Scientist: The target is a DUF2442 domain-containing protein from Pseudomonadota, with this sequence: MKLRQFEQQQNYIFGLTFANGEFIETDLTPLIKDHVNATELASARIDQDWGCLEFKDGAVDIEPDTLYKWAKSHISPPH

The starting nanobody, numbered sequentially along its chain, is: QVQLVETGGGLVQAGGSLRLSCAASGNVFDADRTGWYRQAPGKQRELVAAITRGGKTDYADSVQGRFTISRDNAKNAVYLQMNSLTPEDTAVYFCNAKVRPSEDSPVRLSYWGQGTQVTVSS

Predicted complex (target, then binder):
Amino acid sequence: MKLRQFEQQQNYIFGLTFANGEFIETDLTPLIKDHVNATELASARIDQDWGCLEFKDGAVDIEPDTLYKWAKSHISPPH
Amino acid sequence: QVQLVETGGGLVQAGGSLRLSCAASGNVFDADRTGWYRQAPGKQRELVAAITRGGKTDYADSVQGRFTISRDNAKNAVYLQMNSLTPEDTAVYFCNAKVRPSEDSPVRLSYWGQGTQVTVSS
Repeated sequence: MKLRQFEQQQNYIFGLTFANGEFIETDLTPLIKDHVNATELASARIDQDWGCLEFKDGAVDIEPDTLYKWAKSHISPPH
Repeated sequence: QVQLVETGGGLVQAGGSLRLSCAASGNVFDADRTGWYRQAPGKQRELVAAITRGGKTDYADSVQGRFTISRDNAKNAVYLQMNSLTPEDTAVYFCNAKVRPSEDSPVRLSYWGQGTQVTVSS
């Protein structure tokens, strides 16, 4: 399941829109904090070749199916 | 730590062939995806060919049918066979690997070699 669109909402909390039309808010902290610090989150983009969420000019990425499974299992509560 | 070393670049006449090699130094090479990118002067780096751990391959349209990516697990190496070379293939060729820092890691880290020059003369 490829990522279509994203929005950084607050710190590590992202709104993710997947190719199937689902929108999921999730906290990416457990996935990426060890490799992407708070200021580096602004580097988020979608890789046009593979549809993965990537950071730091492609140095760190999350495989799309992995991201989708995470998001489905870790919906962020309102804050 | 992953270090990648490219070899096999050089000068070749149009219509000729080269074989590039990418080997991981000091450790067993274990990547989700390994690939070759190239960058000509004044152009953006572009994907040339990629191969997954499971052996699935992908090629840029401009090299389809002329280039072949392959993997040798015993030698911990990935190769790019380049046939029917043209001057438009002149570029620095980079090996890239996407590696999970642990078996269960949800993220991949991208590593790059230093690049090898390929020059195709007419």

Colleague: All structures and binding effects here are predictions from modelled interfaces, not measurements.

Scientist: What does R to W at position 33, in the nanobody's CDR1, do?

Colleague: It is predicted to impair binding. Both side chains rest against W50 in a target loop, so the aromatic ring gains no new partner. The contacts alone don't explain the decline.

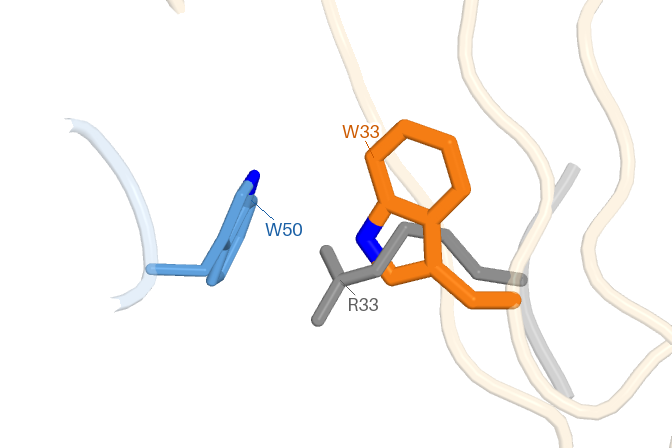
R to W at position 33 beside target W50, with the old side chain gray, the new one orange and target residues blue. In every panel, a dashed line is a polar contact in that particular model; a bond that most other predictions lack is treated as absent in the text.

Scientist: And R to Q at positions 100 and 108, both in CDR3?

Colleague: The modelled interface deteriorates sharply, leaving no reliable pose. In the starting design, R100 only grazes target E63 and T66. R108 lies against target D61 and E63, binding D61 through a salt bridge and a backbone hydrogen bond. Losing its charge is the likelier cause, though the substitutions aren't separated.

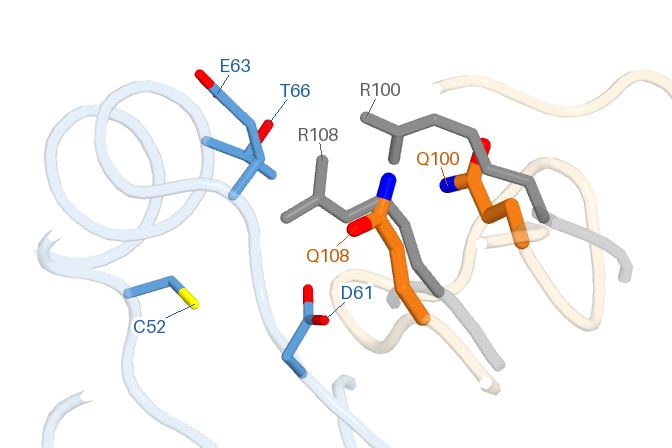
R to Q at positions 100 and 108, overlaid on the earlier pose, near target D61, E63 and T66.

Scientist: What about R to N at positions 33 and 100?

Colleague: That is predicted to be harmful. Neither asparagine holds a steady target contact, perhaps because they are too short. Nanobody V107 gains packing on target L31, but position 33 loses target W50.

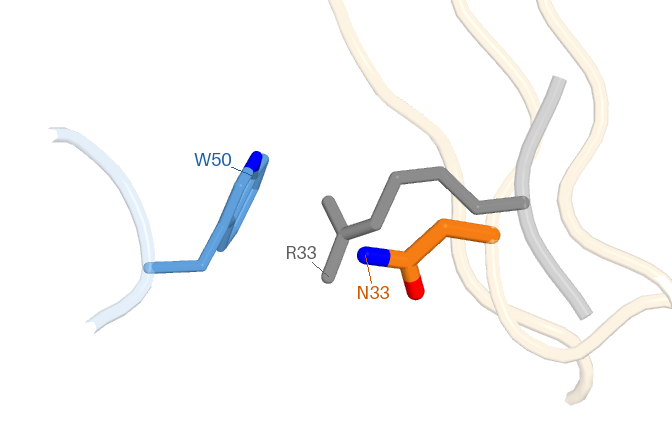
R to N at position 33 beside target W50.

Scientist: Suppose we combine R to E at position 33 with P to S at position 106, in CDR3.

Colleague: Predicted binding weakens. S106 still touches target L31, as proline does, but E33 loses target W50. Nanobody R100 gains a salt bridge to target E63, and S110 a hydrogen bond to the target's G58 backbone. However, nanobody D32 now sits near E63, where like charges may repel.

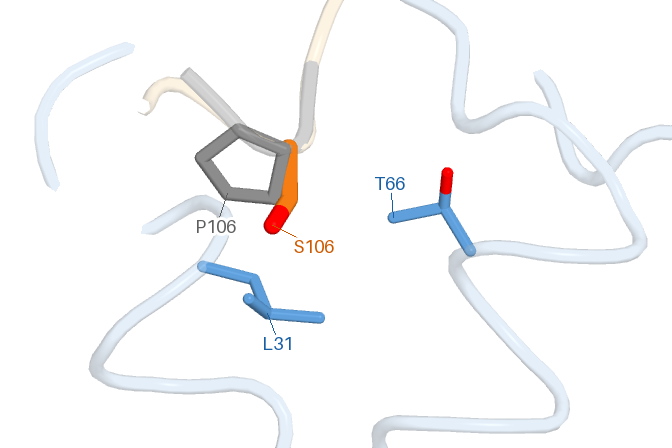
P to S at position 106 near target L31 and T66.

Scientist: How does R to N at position 33 fare with R to Q at position 108?

Colleague: It is predicted to impair binding severely. No dependable pose emerges, so there are no new contacts to inspect. Both variants with Q108 behave this way, while the earlier N33 variant still docks, which suggests that R108 anchors the nanobody on the target's acidic D61.

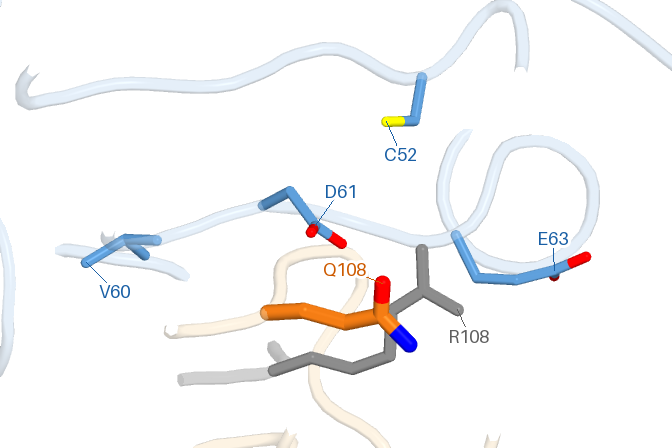
R to Q at position 108, overlaid on the earlier pose, near target D61 and E63.

Scientist: What happens with P to L at position 106 and S to G at position 110, both in CDR3?

Colleague: The modelled interface improves, and this variant becomes the reference. Where proline touches only target L31, leucine also reaches T66 and W70, a largely hydrophobic helical patch that plausibly suits it. G110 gives up packing on target A59 but keeps their backbone hydrogen bond. Nanobody L47 gains packing on target D49, and K98 a hydrogen bond to the target's G58 backbone, although nanobody D32 comes near target E63. Neither substitution can take sole credit.

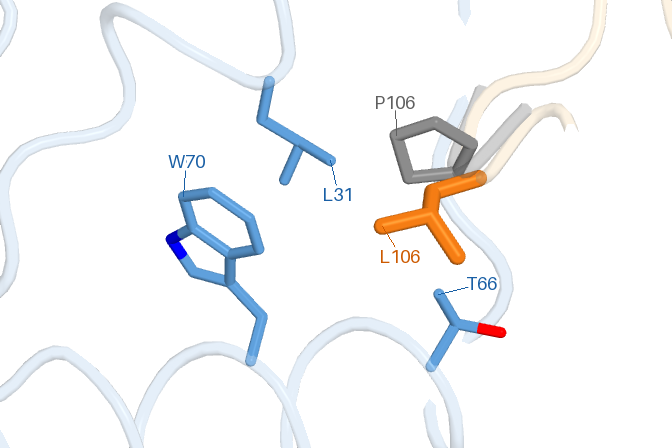
P to L at position 106 with target L31, T66 and W70.

Scientist: From there, what about L to N at position 106 and G to Q at position 110?

Colleague: The pair is predicted to be very harmful. Polar N106 keeps target L31 and T66 but loses W70. Q110 retains the backbone bond and adds packing on target G58 and A59. Meanwhile, nanobody L47 loses target W50, V107 loses target L31, and K98 loses its bond to G58.

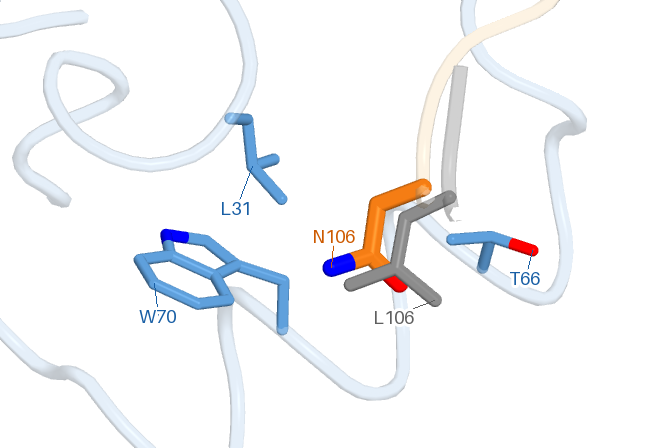
L to N at position 106 with target L31, T66 and W70.

Scientist: And R to Y at position 100 with G to L at position 110?

Colleague: The modelled interface gets worse. Tyrosine replaces the reference's salt bridge to target E63 with a hydrogen bond and packing, while L110 settles against target G58 and A59. Nanobody K98 gains a salt bridge to target E54, and L109 touches target V60, but nanobody L47 and A50 both lose target W50. Bulk at 110 may nudge the nanobody away from that loop.

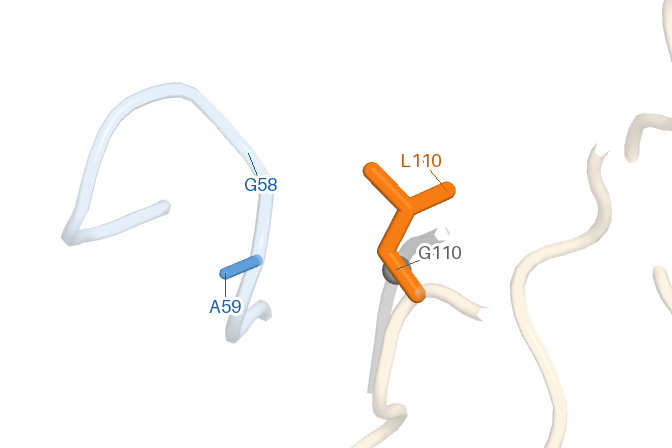
G to L at position 110 beside target G58 and A59.

Scientist: How about K to N at position 98, in CDR3, with L to A at position 106?

Colleague: Together they are predicted to impair binding. N98 keeps the bond to target G58, but trades lysine's packing and salt bridge on D61 for a hydrogen bond. Little A106 reaches only target L31. The pose shifts, with nanobody T52 meeting target W50 while L47 and A50 lose it.

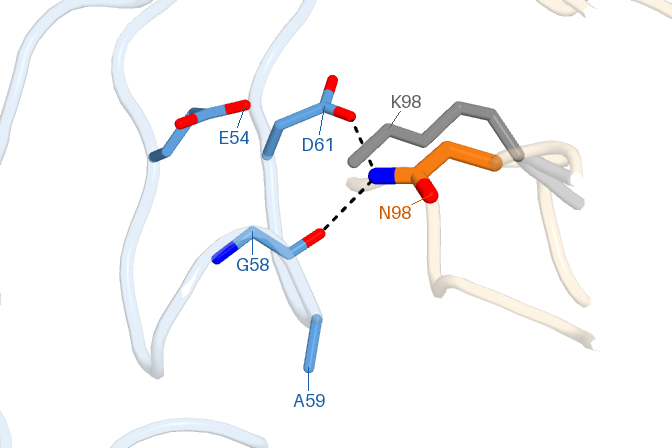
K to N at position 98 near target G58 and D61.

Scientist: What of R to M at position 33 and L to W at position 109, in CDR3?

Colleague: Predicted binding falls steeply. M33 still lies on target W50, and W109 keeps leucine's contact with target H35 while adding V60. These contacts don't account for so large a drop.

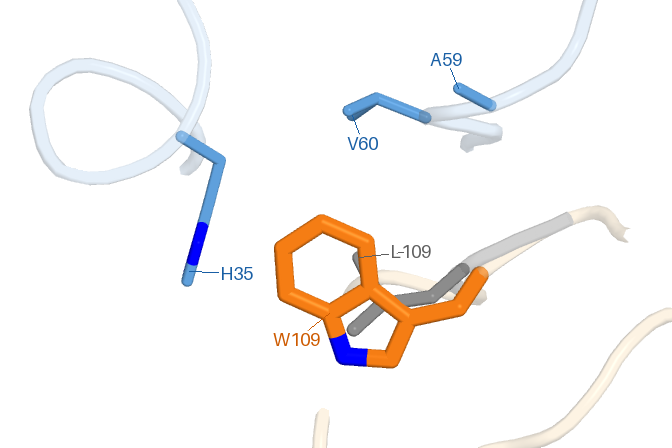
L to W at position 109 near target H35, A59 and V60.

Scientist: Consider D to T at position 58, in CDR2, with G to P at position 110.

Colleague: That is predicted to do major harm, and no trustworthy pose remains. In the reference, nanobody D58 rests on target W50, and G110 bonds to the backbone of A59 in a target strand. Proline has no amide hydrogen and restricts the backbone, so it may break that pairing, although T58 could contribute.

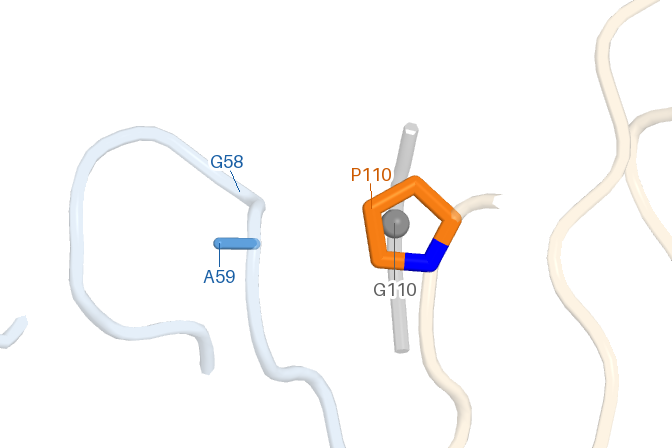
G to P at position 110 beside target G58 and A59.

Scientist: What about R to N at position 108 and G to T at position 110?

Colleague: The modelled interface deteriorates greatly. Both backbone bonds survive, N108 hydrogen-bonds to target D61 and E63, and T110 adds a bond to target G58 and packing on A59. But arginine's salt bridge and packing are gone, nanobody L47 loses target D49 and W50, and K98 loses G58. Neutral hydrogen bonds seem a poor replacement for the charge at 108, though threonine may share the blame.

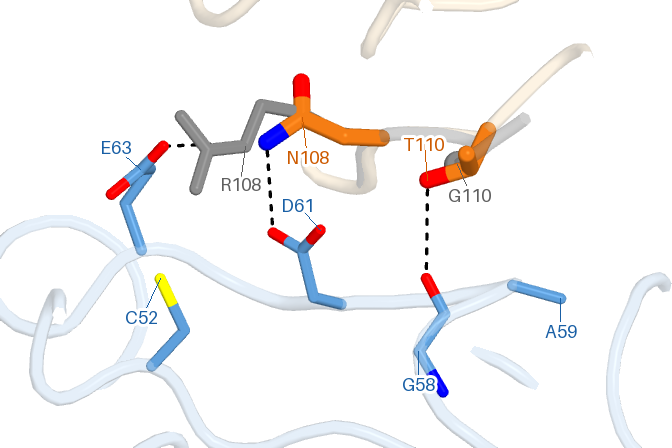
R to N at position 108 and G to T at position 110 near target G58, A59, D61 and E63.

Scientist: And R to V at position 33 alone?

Colleague: It is predicted to be harmful. Valine still touches target W50, but nanobody K98 loses its bond to the target's G58 backbone. Merely touching W50 is apparently not enough to replace arginine.

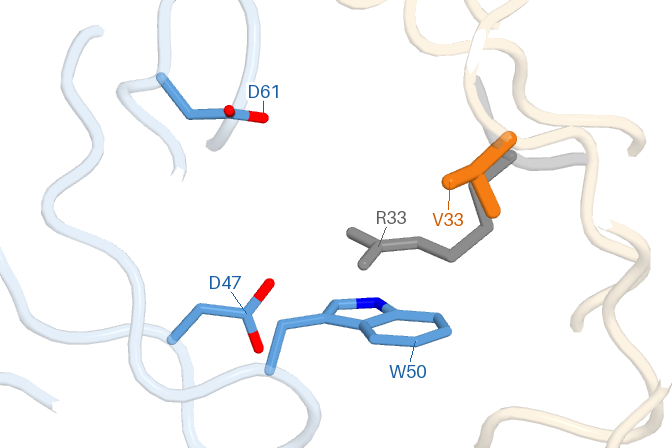
R to V at position 33 near target D47, W50 and D61.

Scientist: What does K to L at position 98 do by itself?

Colleague: It is predicted to improve binding, so it is carried forward into the reference. Leucine keeps the packing on target D61 while giving up both the salt bridge and the bond to target G58. Perhaps nonpolar packing is what counts here: R108 already pairs with D61, and leucine avoids the cost of stripping water from a second positive charge.

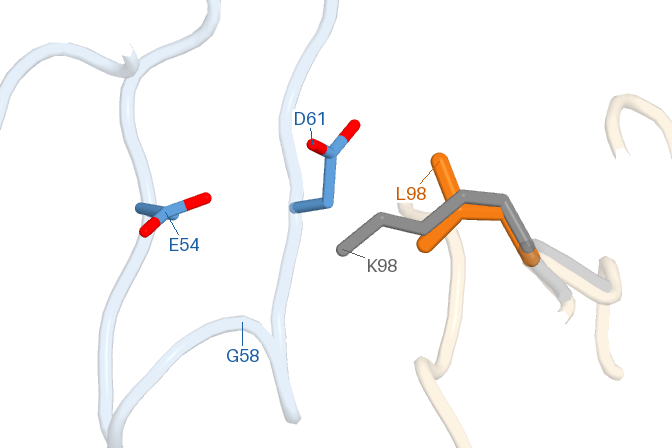
K to L at position 98 near target E54, G58 and D61.

Scientist: On that background, how does R to I at position 33 fare?

Colleague: The modelled interface becomes much worse. Isoleucine has no stable target contact. Nanobody T52 picks up target W50, but framework Y37 loses its hydrogen bond to W50, and framework R45 its salt bridge to target D57. One like-charge pairing, nanobody D32 with target E63, gives way to another, nanobody D58 with target D49. R33 may help seat this whole face.

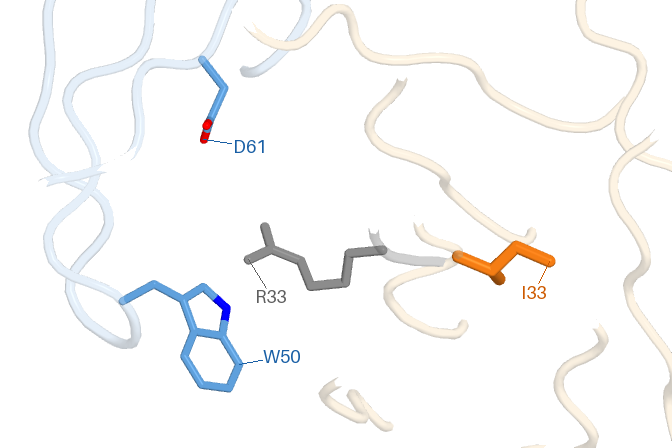
R to I at position 33 near target W50 and D61.

Scientist: And D to N at position 58 with L to N at position 98?

Colleague: The combination is predicted to impair binding. N58 rests on target W50 just as aspartate does. N98 swaps packing on target D61 for a hydrogen bond, and framework W112 loses its bond to the target's D57 backbone. This fits a preference for packing at 98, though asparagine never appears there without another substitution.

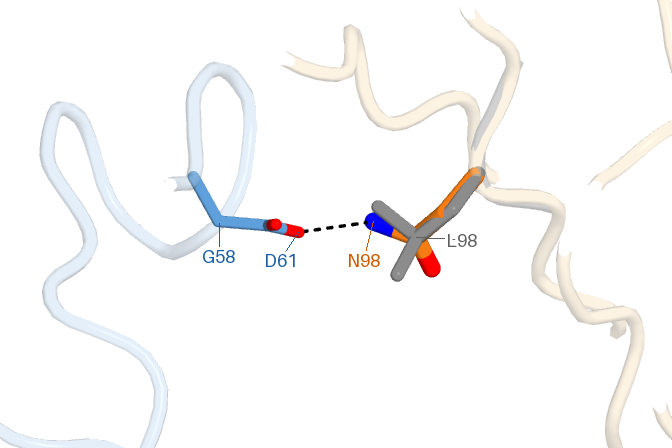
L to N at position 98 near target G58 and D61.

Scientist: Which design comes out best overall?

Colleague: The one with K to L at position 98, P to L at position 106 and S to G at position 110. It is predicted to bind far better than the start, with moderate confidence in its interface: QVQLVETGGGLVQAGGSLRLSCAASGNVFDADRTGWYRQAPGKQRELVAAITRGGKTDYADSVQGRFTISRDNAKNAVYLQMNSLTPEDTAVYFCNALVRPSEDSLVRLGYWGQGTQVTVSS

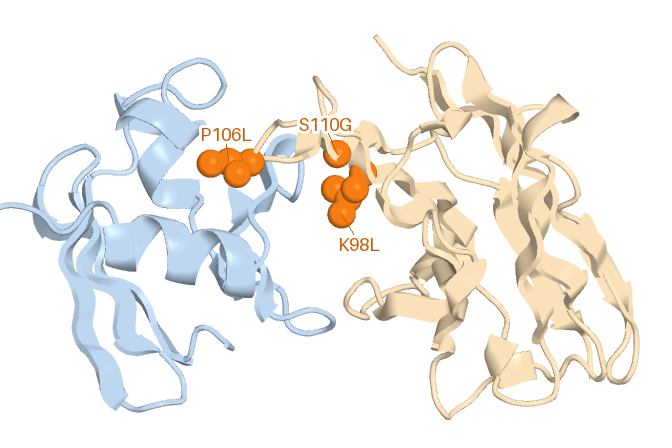
The final complex, with the target pale blue, the nanobody pale orange and the side chains that differ from the start as orange spheres.

Scientist: So what does this target want from a binder?

Colleague: The predictions favor a CDR3 that pairs with the target's strand, through backbone bonds from 108 to D61 and from 110 to G58 and A59. They favor arginine at 108 and 100 facing the target's acidic residues, leucine at 98 against D61, leucine at 106 on the L31, T66 and W70 patch, and glycine at 110. Nanobody R33, Y37, L47, A50 and D58 gather around target W50, while R45 and W112 hold target D57.

They argue against replacing R33, where every alternative fares worse, alone or paired. On the evidence of paired substitutions, they also disfavor a neutral residue at 108, small or polar residues at 106, and bulk or proline at 110. Extra local contacts are no guarantee of better predicted binding, especially when packing on target W50 is lost elsewhere.